Changing a minibinder against a doubled CXXCH motif protein

The target is a doubled CXXCH motif domain-containing protein from a Bacillota bacterium.

Target sequence: MRNLYWAAGVALLLFAALASWRGIQPRRMAEPAPAAEERGTVTPNEPRTATMPGIPGITGPDQFADGCVSCHTKTDGQDHRLSTTLQAMAKEGRHPDVTEDTRTKELPQDCSRCHTPGSDLALANLLHQAHYEGNDNVFVLKYDGHCLHCHSLDREQGAVDVKSGTEDAA

Starting binder: MTELAEALLEATELNQEIVSQGIPKDVKLQYSYDASKGFNAADNDGIVNEDGVKEFKAVLKYHRKIVDKATQ

Every structure here is computed, and every verdict on binding comes from a prediction about the interface, not from a measurement.

What happens if the binder takes T12F/D43N? The modelled interaction gets much stronger, and this design becomes the reference, the one to beat. In the binder's first helix, T12 only grazes the target's I55, H146 and L148, whereas F12 rests against all of them and P56. Loop residue 43 goes from no steady contact to brushing target V160. The ring plausibly fills a hydrophobic patch, but the pose shifts and the paired changes share the credit.

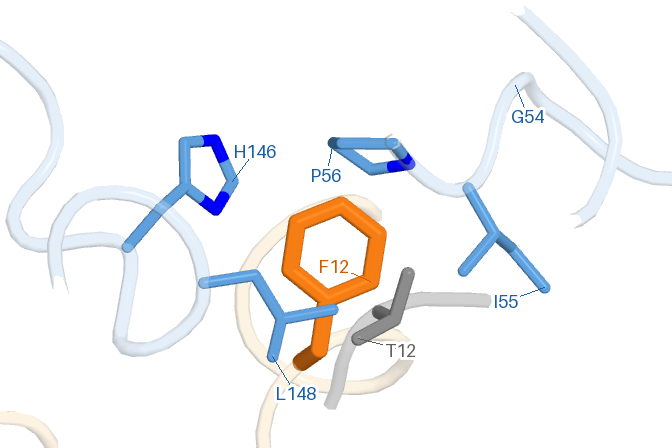
T12F beside I55, P56, H146 and L148, with the old side chain gray, the new one orange and target residues blue. Each close-up shows one of several predicted models, with close polar atoms joined by dashes; the description keeps to bonds found in a majority of the models.

How does T2K/F12G fare? It ranks far lower and is dropped. The binder gets no reliable placement, so there are no new contacts to read. Glycine removes the ring lying on target I55 and L148 and tends to loosen helices, while lysine replaces a threonine that hydrogen-bonds to the target's G158 backbone. Either could be responsible.

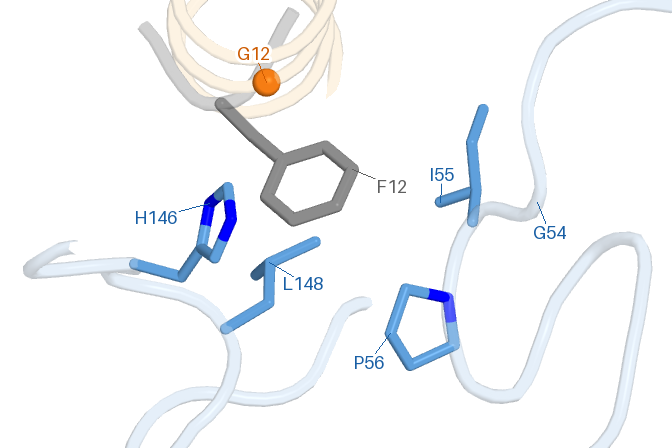
F12G laid onto the earlier pose, near target I55, P56, H146 and L148.

What about F12Y/S32G? The pair is predicted to be tolerated, with no gain, so the reference stays. Tyrosine keeps the phenylalanine's packing and adds a hydrogen bond to the target's G54 backbone. In the second helix, S32 lies against target Y132 and V140, while glycine hardly reaches Y132. A gain and a loss may cancel, or neither may matter much.

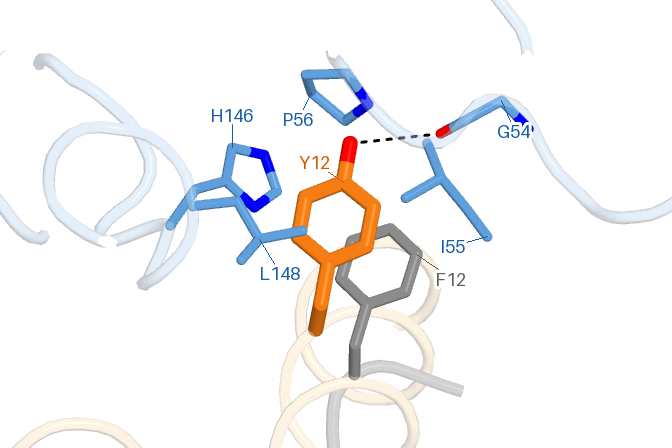
F12Y with target G54, I55, P56, H146 and L148.

Where does A5N/Y62T land? Far below the reference in the predicted ranking. Binder A5 sits against target G158; asparagine adds contact with L153 and a hydrogen bond to the G158 backbone, and the pose shifts. Position 62, in the third helix, has no steady target contact either way. Perhaps asparagine crowds a tight spot, or losing the tyrosine unsettles the binder's fold.

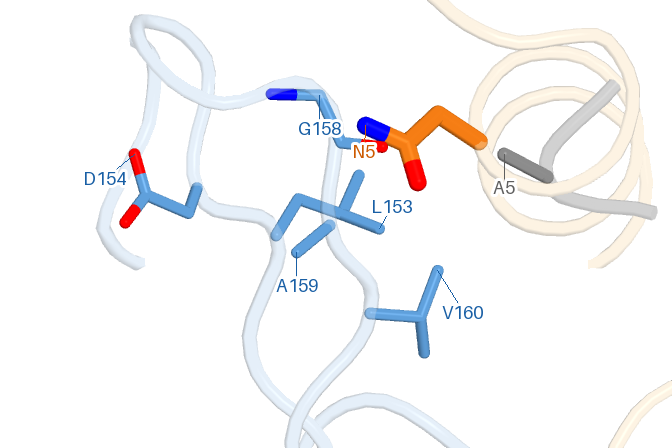
A5N near target L153, G158 and V160.

And if we make M1F/K37R? This design underperforms badly in silico and is set aside. At the binder's tip, phenylalanine keeps the methionine's contact with target G158 and adds L153. K37 only skims target E133, and arginine has no steady partner. The pose shifts, but these contacts do not explain so large a drop.

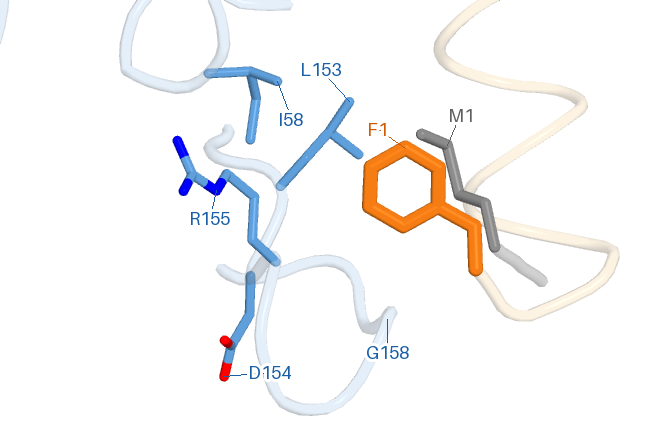
M1F near target L153, R155 and G158.

What does V19Y do on its own? It is predicted to be very damaging, and valine stays. Tyrosine still touches target D144 and adds a hydrogen bond to the V140 backbone. However, binder K28 loses its own hold on V140 and its salt bridge with D144. The larger side chain appears to displace a useful neighbor.

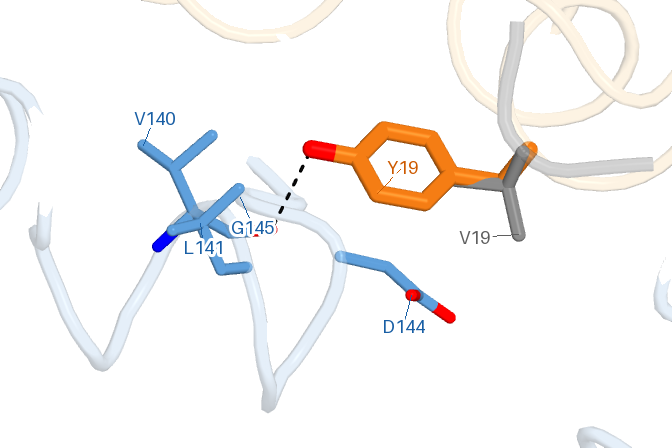
V19Y among target V140, L141, D144 and G145.

How does the model respond to N15S/F39R? The interaction gets much weaker, so neither change is kept. Binder N15 hydrogen-bonds to target H146 and the D144 backbone; the shorter serine merely grazes C147. F39 lies on target H151 and V160, whereas arginine finds no steady contact. The binder adopts a different pose, plausibly because it loses polar and hydrophobic anchors together.

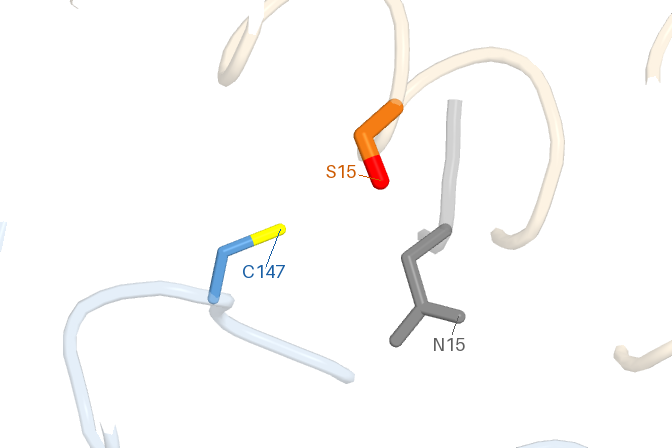
N15S near target C147, with the old binder laid onto the new pose.

What would you expect from K28R/N44M? It ranks far lower in the prediction, and the reference stands. The binder docks differently: arginine bonds to the backbone of target Y132 and G134, giving up the lysine's salt bridge with D144. In the binder's loop, methionine loses the hydrogen bond N44 makes to target N125. This round cannot divide the blame.

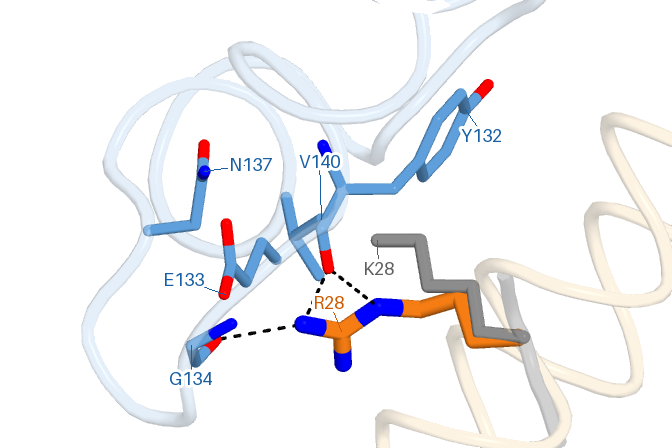
K28R near target Y132, G134 and V140, with the old binder laid onto the new pose.

Is there anything to gain from L29F/A58Q? No, the modelled interaction gets much weaker and both are discarded. Binder L29 nestles against target N135, V140 and L141, but phenylalanine holds none of them steadily. Position 58, in the third helix, has no steady target contact before or after. The rigid ring may fit poorly, though an effect of glutamine on the fold is also possible.

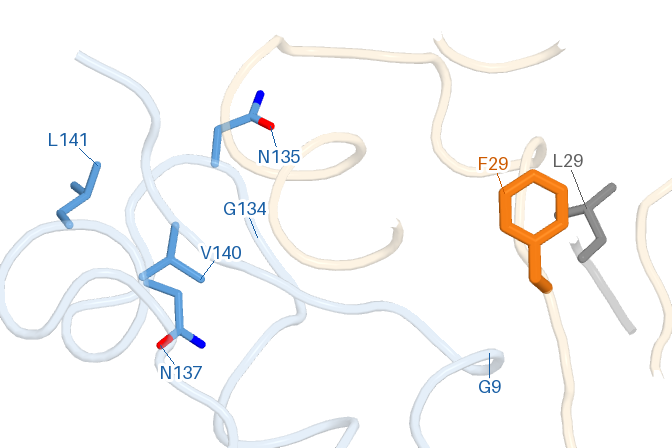
L29F near target N135, V140 and L141.

How about the neighboring changes S32L/Y33R? They rank about level with the reference, which remains in place. Leucine keeps the serine's contacts with target Y132 and V140 and adds G145. Arginine trades the tyrosine's packing on target E133 for a hydrogen bond to N135. Since glycine also passes in its pairing, position 32 seems permissive about size.

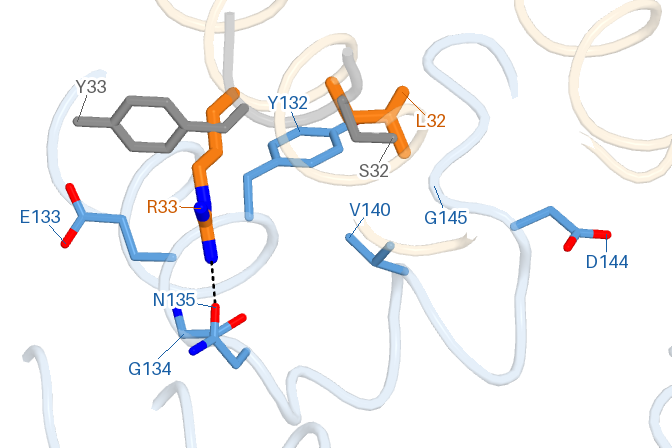
S32L and Y33R near target Y132, E133, N135, V140 and G145.

What comes of T2S/G38A? The pair outperforms the reference in silico and replaces it. Serine retains the threonine's hydrogen bond to the target's G158 backbone, and position 38 has no steady target contact as either residue. Elsewhere, binder Q16 gains contact with target P53. Alanine may steady the second helix, as it favors helices more than glycine does, but neither change is tested alone.

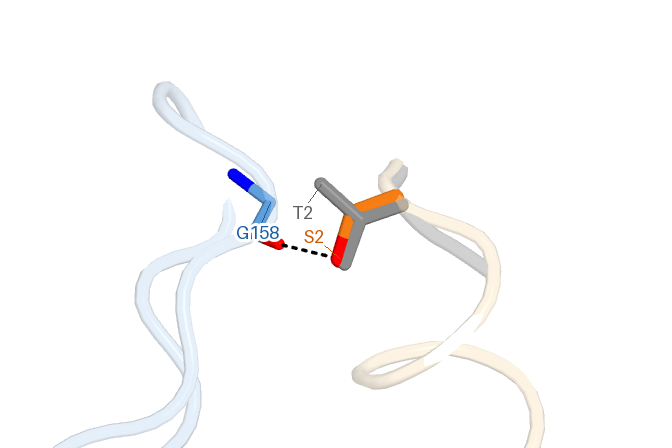
T2S beside target G158.

What is the effect of L8N alone? It is predicted to be severely damaging, so leucine is retained. Binder L8 sits among target C147, L148, H151, L153 and V160. Asparagine keeps only V160 and bonds to the G158 backbone, while binder M1, S2 and L4 lose contacts as the pose shifts. A hydrogen bond seems poor payment for so much hydrophobic packing.

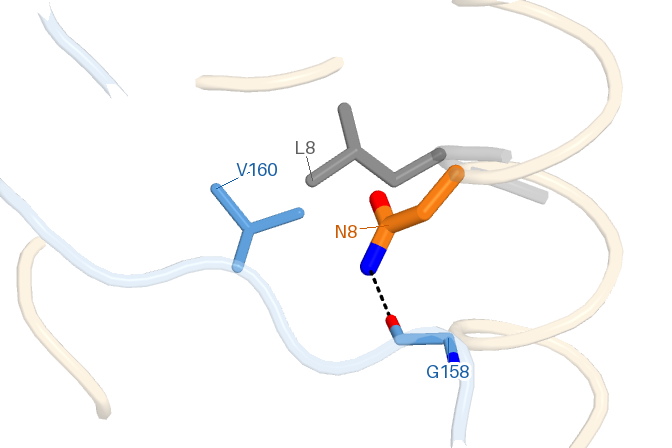
L8N near target G158 and V160, with the old binder laid onto the new pose.

What, then, of F12D? The modelled interaction gets stronger, and this becomes the new reference. Aspartate gives up the ring's packing on target P56 and L148, stays against I55 and H146, and hydrogen-bonds to the backbone of C147 and L148. A carboxylate is well suited to accepting bonds from backbone NH groups. The site apparently rewards either covering its surface or engaging its backbone, and favors the latter here.

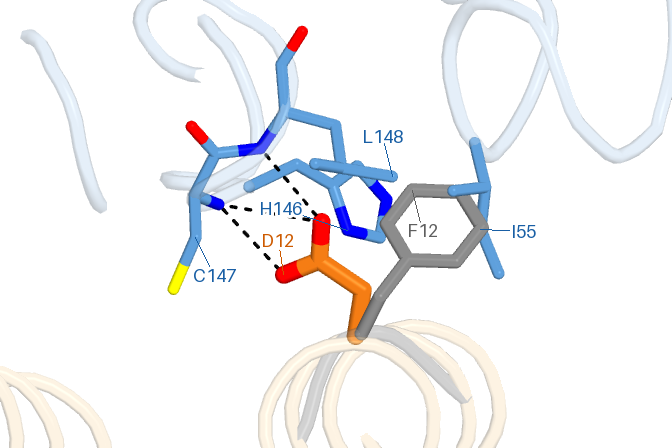
F12D with target I55, H146, C147 and L148, the old binder laid onto the new pose.

How does A5D/E55M compare? It ranks lower in the prediction and is not kept. Aspartate leaves the alanine's place against target G158 and meets L153 and V160, hydrophobic partners ill suited to a charge. Binder position 55 has no steady target contact either way. Both larger polar residues tried at position 5 accompany a drop, which suggests a preference for alanine, though each comes with another change.

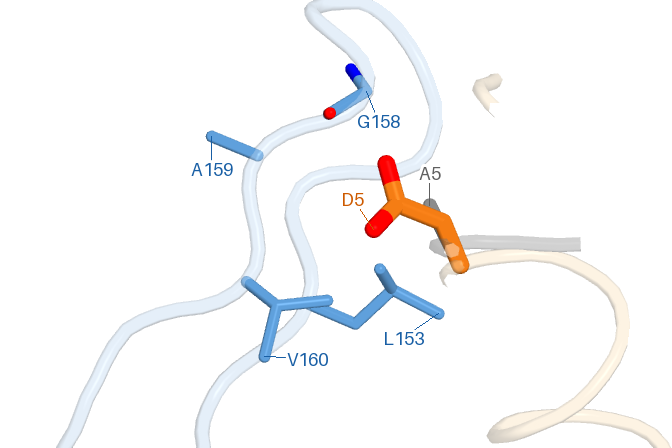
A5D near target L153, G158 and V160.

Does N44H make a difference? Hardly: it is predicted to be tolerated, and the reference is unchanged. The asparagine's hydrogen bond to target N125 gives way to glancing contacts with G118, A122, A124 and N125. That bond therefore looks dispensable.

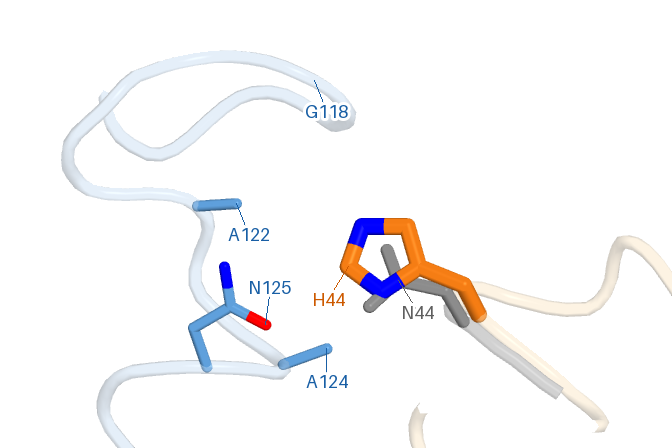
N44H near target G118, A122, A124 and N125.

Where does L29M/N44T fall? About level in silico, so it is not adopted. Methionine keeps the leucine's contacts with target V140 and L141, exchanging N135 for N137. Threonine loses the bond to target N125, again at no evident cost. A flexible hydrophobic chain seems able to fit position 29 where phenylalanine may not.

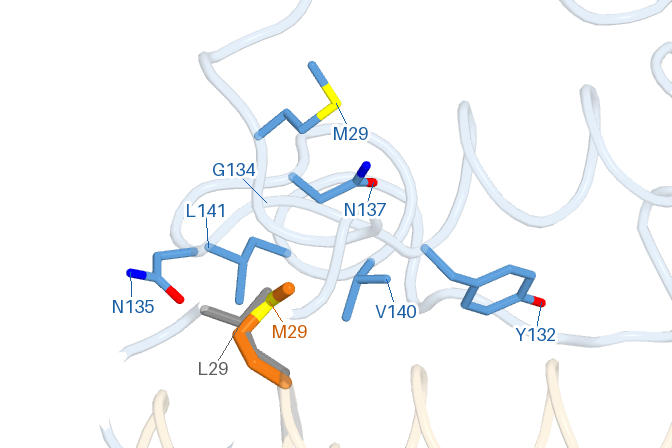
Binder L29M near target N135, N137, V140 and L141.

What happens with K28R/D51E? The modelled interaction is essentially unchanged, and the reference holds. Here the lysine touches target V140 and bonds to the D144 backbone; arginine bonds to the V140 backbone and leans on L141. Binder position 51 makes no steady target contact as either acid. Arginine is thus acceptable in this setting, so the earlier drop may reflect N44M, the combination or the different reference.

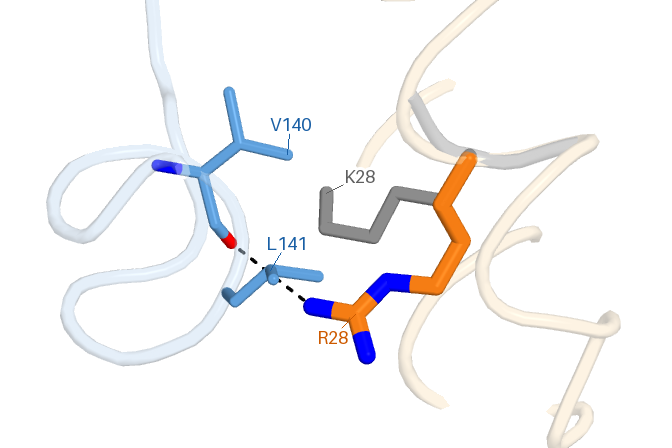
K28R near target V140 and L141, with the old binder laid onto the new pose.

And Q16E/D51E? It ranks about the same in the prediction and is not carried forward. Like glutamine, glutamate at binder position 16 touches target I55 and hydrogen-bonds to H146; its other packing moves from H146 to G54. Position 51 again has no steady contact. Similar length and a preserved bond may explain why the added charge matters little.

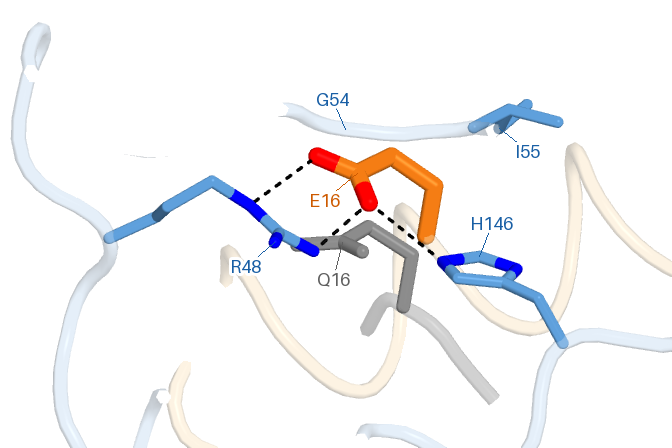
Q16E near target G54, I55 and H146.

The best design overall is the one from the F12D round. It carries T2S/T12D/G38A/D43N relative to the start, ranks far higher in silico and has a confidently predicted interface.

Final binder: MSELAEALLEADELNQEIVSQGIPKDVKLQYSYDASKAFNAANNDGIVNEDGVKEFKAVLKYHRKIVDKATQ

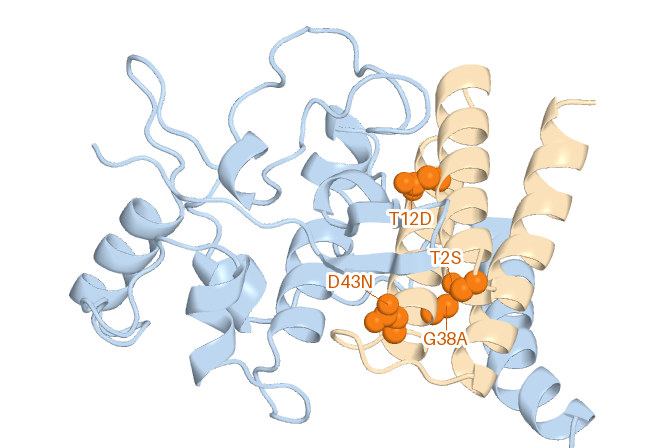
The final complex, with the target pale blue, the binder pale orange and side chains that differ from the start as orange spheres.

So what does this target want? The predictions favor a first helix that combines hydrophobic packing with well-placed polar groups. The clearest cases are leucine at binder position 8, against target C147, L148 and V160, and aspartate at 12, bonding to the target's C147 and L148 backbone, with an aromatic ring as runner-up. Binder N15 and either glutamine or glutamate at 16 engage target H146. Compact residues appear to suit positions 5 and 19, and a small hydroxyl at 2 reaches the target's G158 backbone.

In the second helix, the predictions favor lysine or arginine at 28 and leucine or methionine at 29, facing target V140 and L141. F39 on target H151 and alanine at 38 are worth keeping, though the evidence comes from paired changes. Binder positions 32, 33 and 44 allow some variety.

The models argue against asparagine at 8 and tyrosine at 19 and, less certainly, against glycine at 12, larger polar residues at 5 and phenylalanine at 29. Above all, they disfavor a new hydrogen bond bought at the cost of established packing or a neighbor's contacts, unless, as at position 12, the side chain stays seated in its site.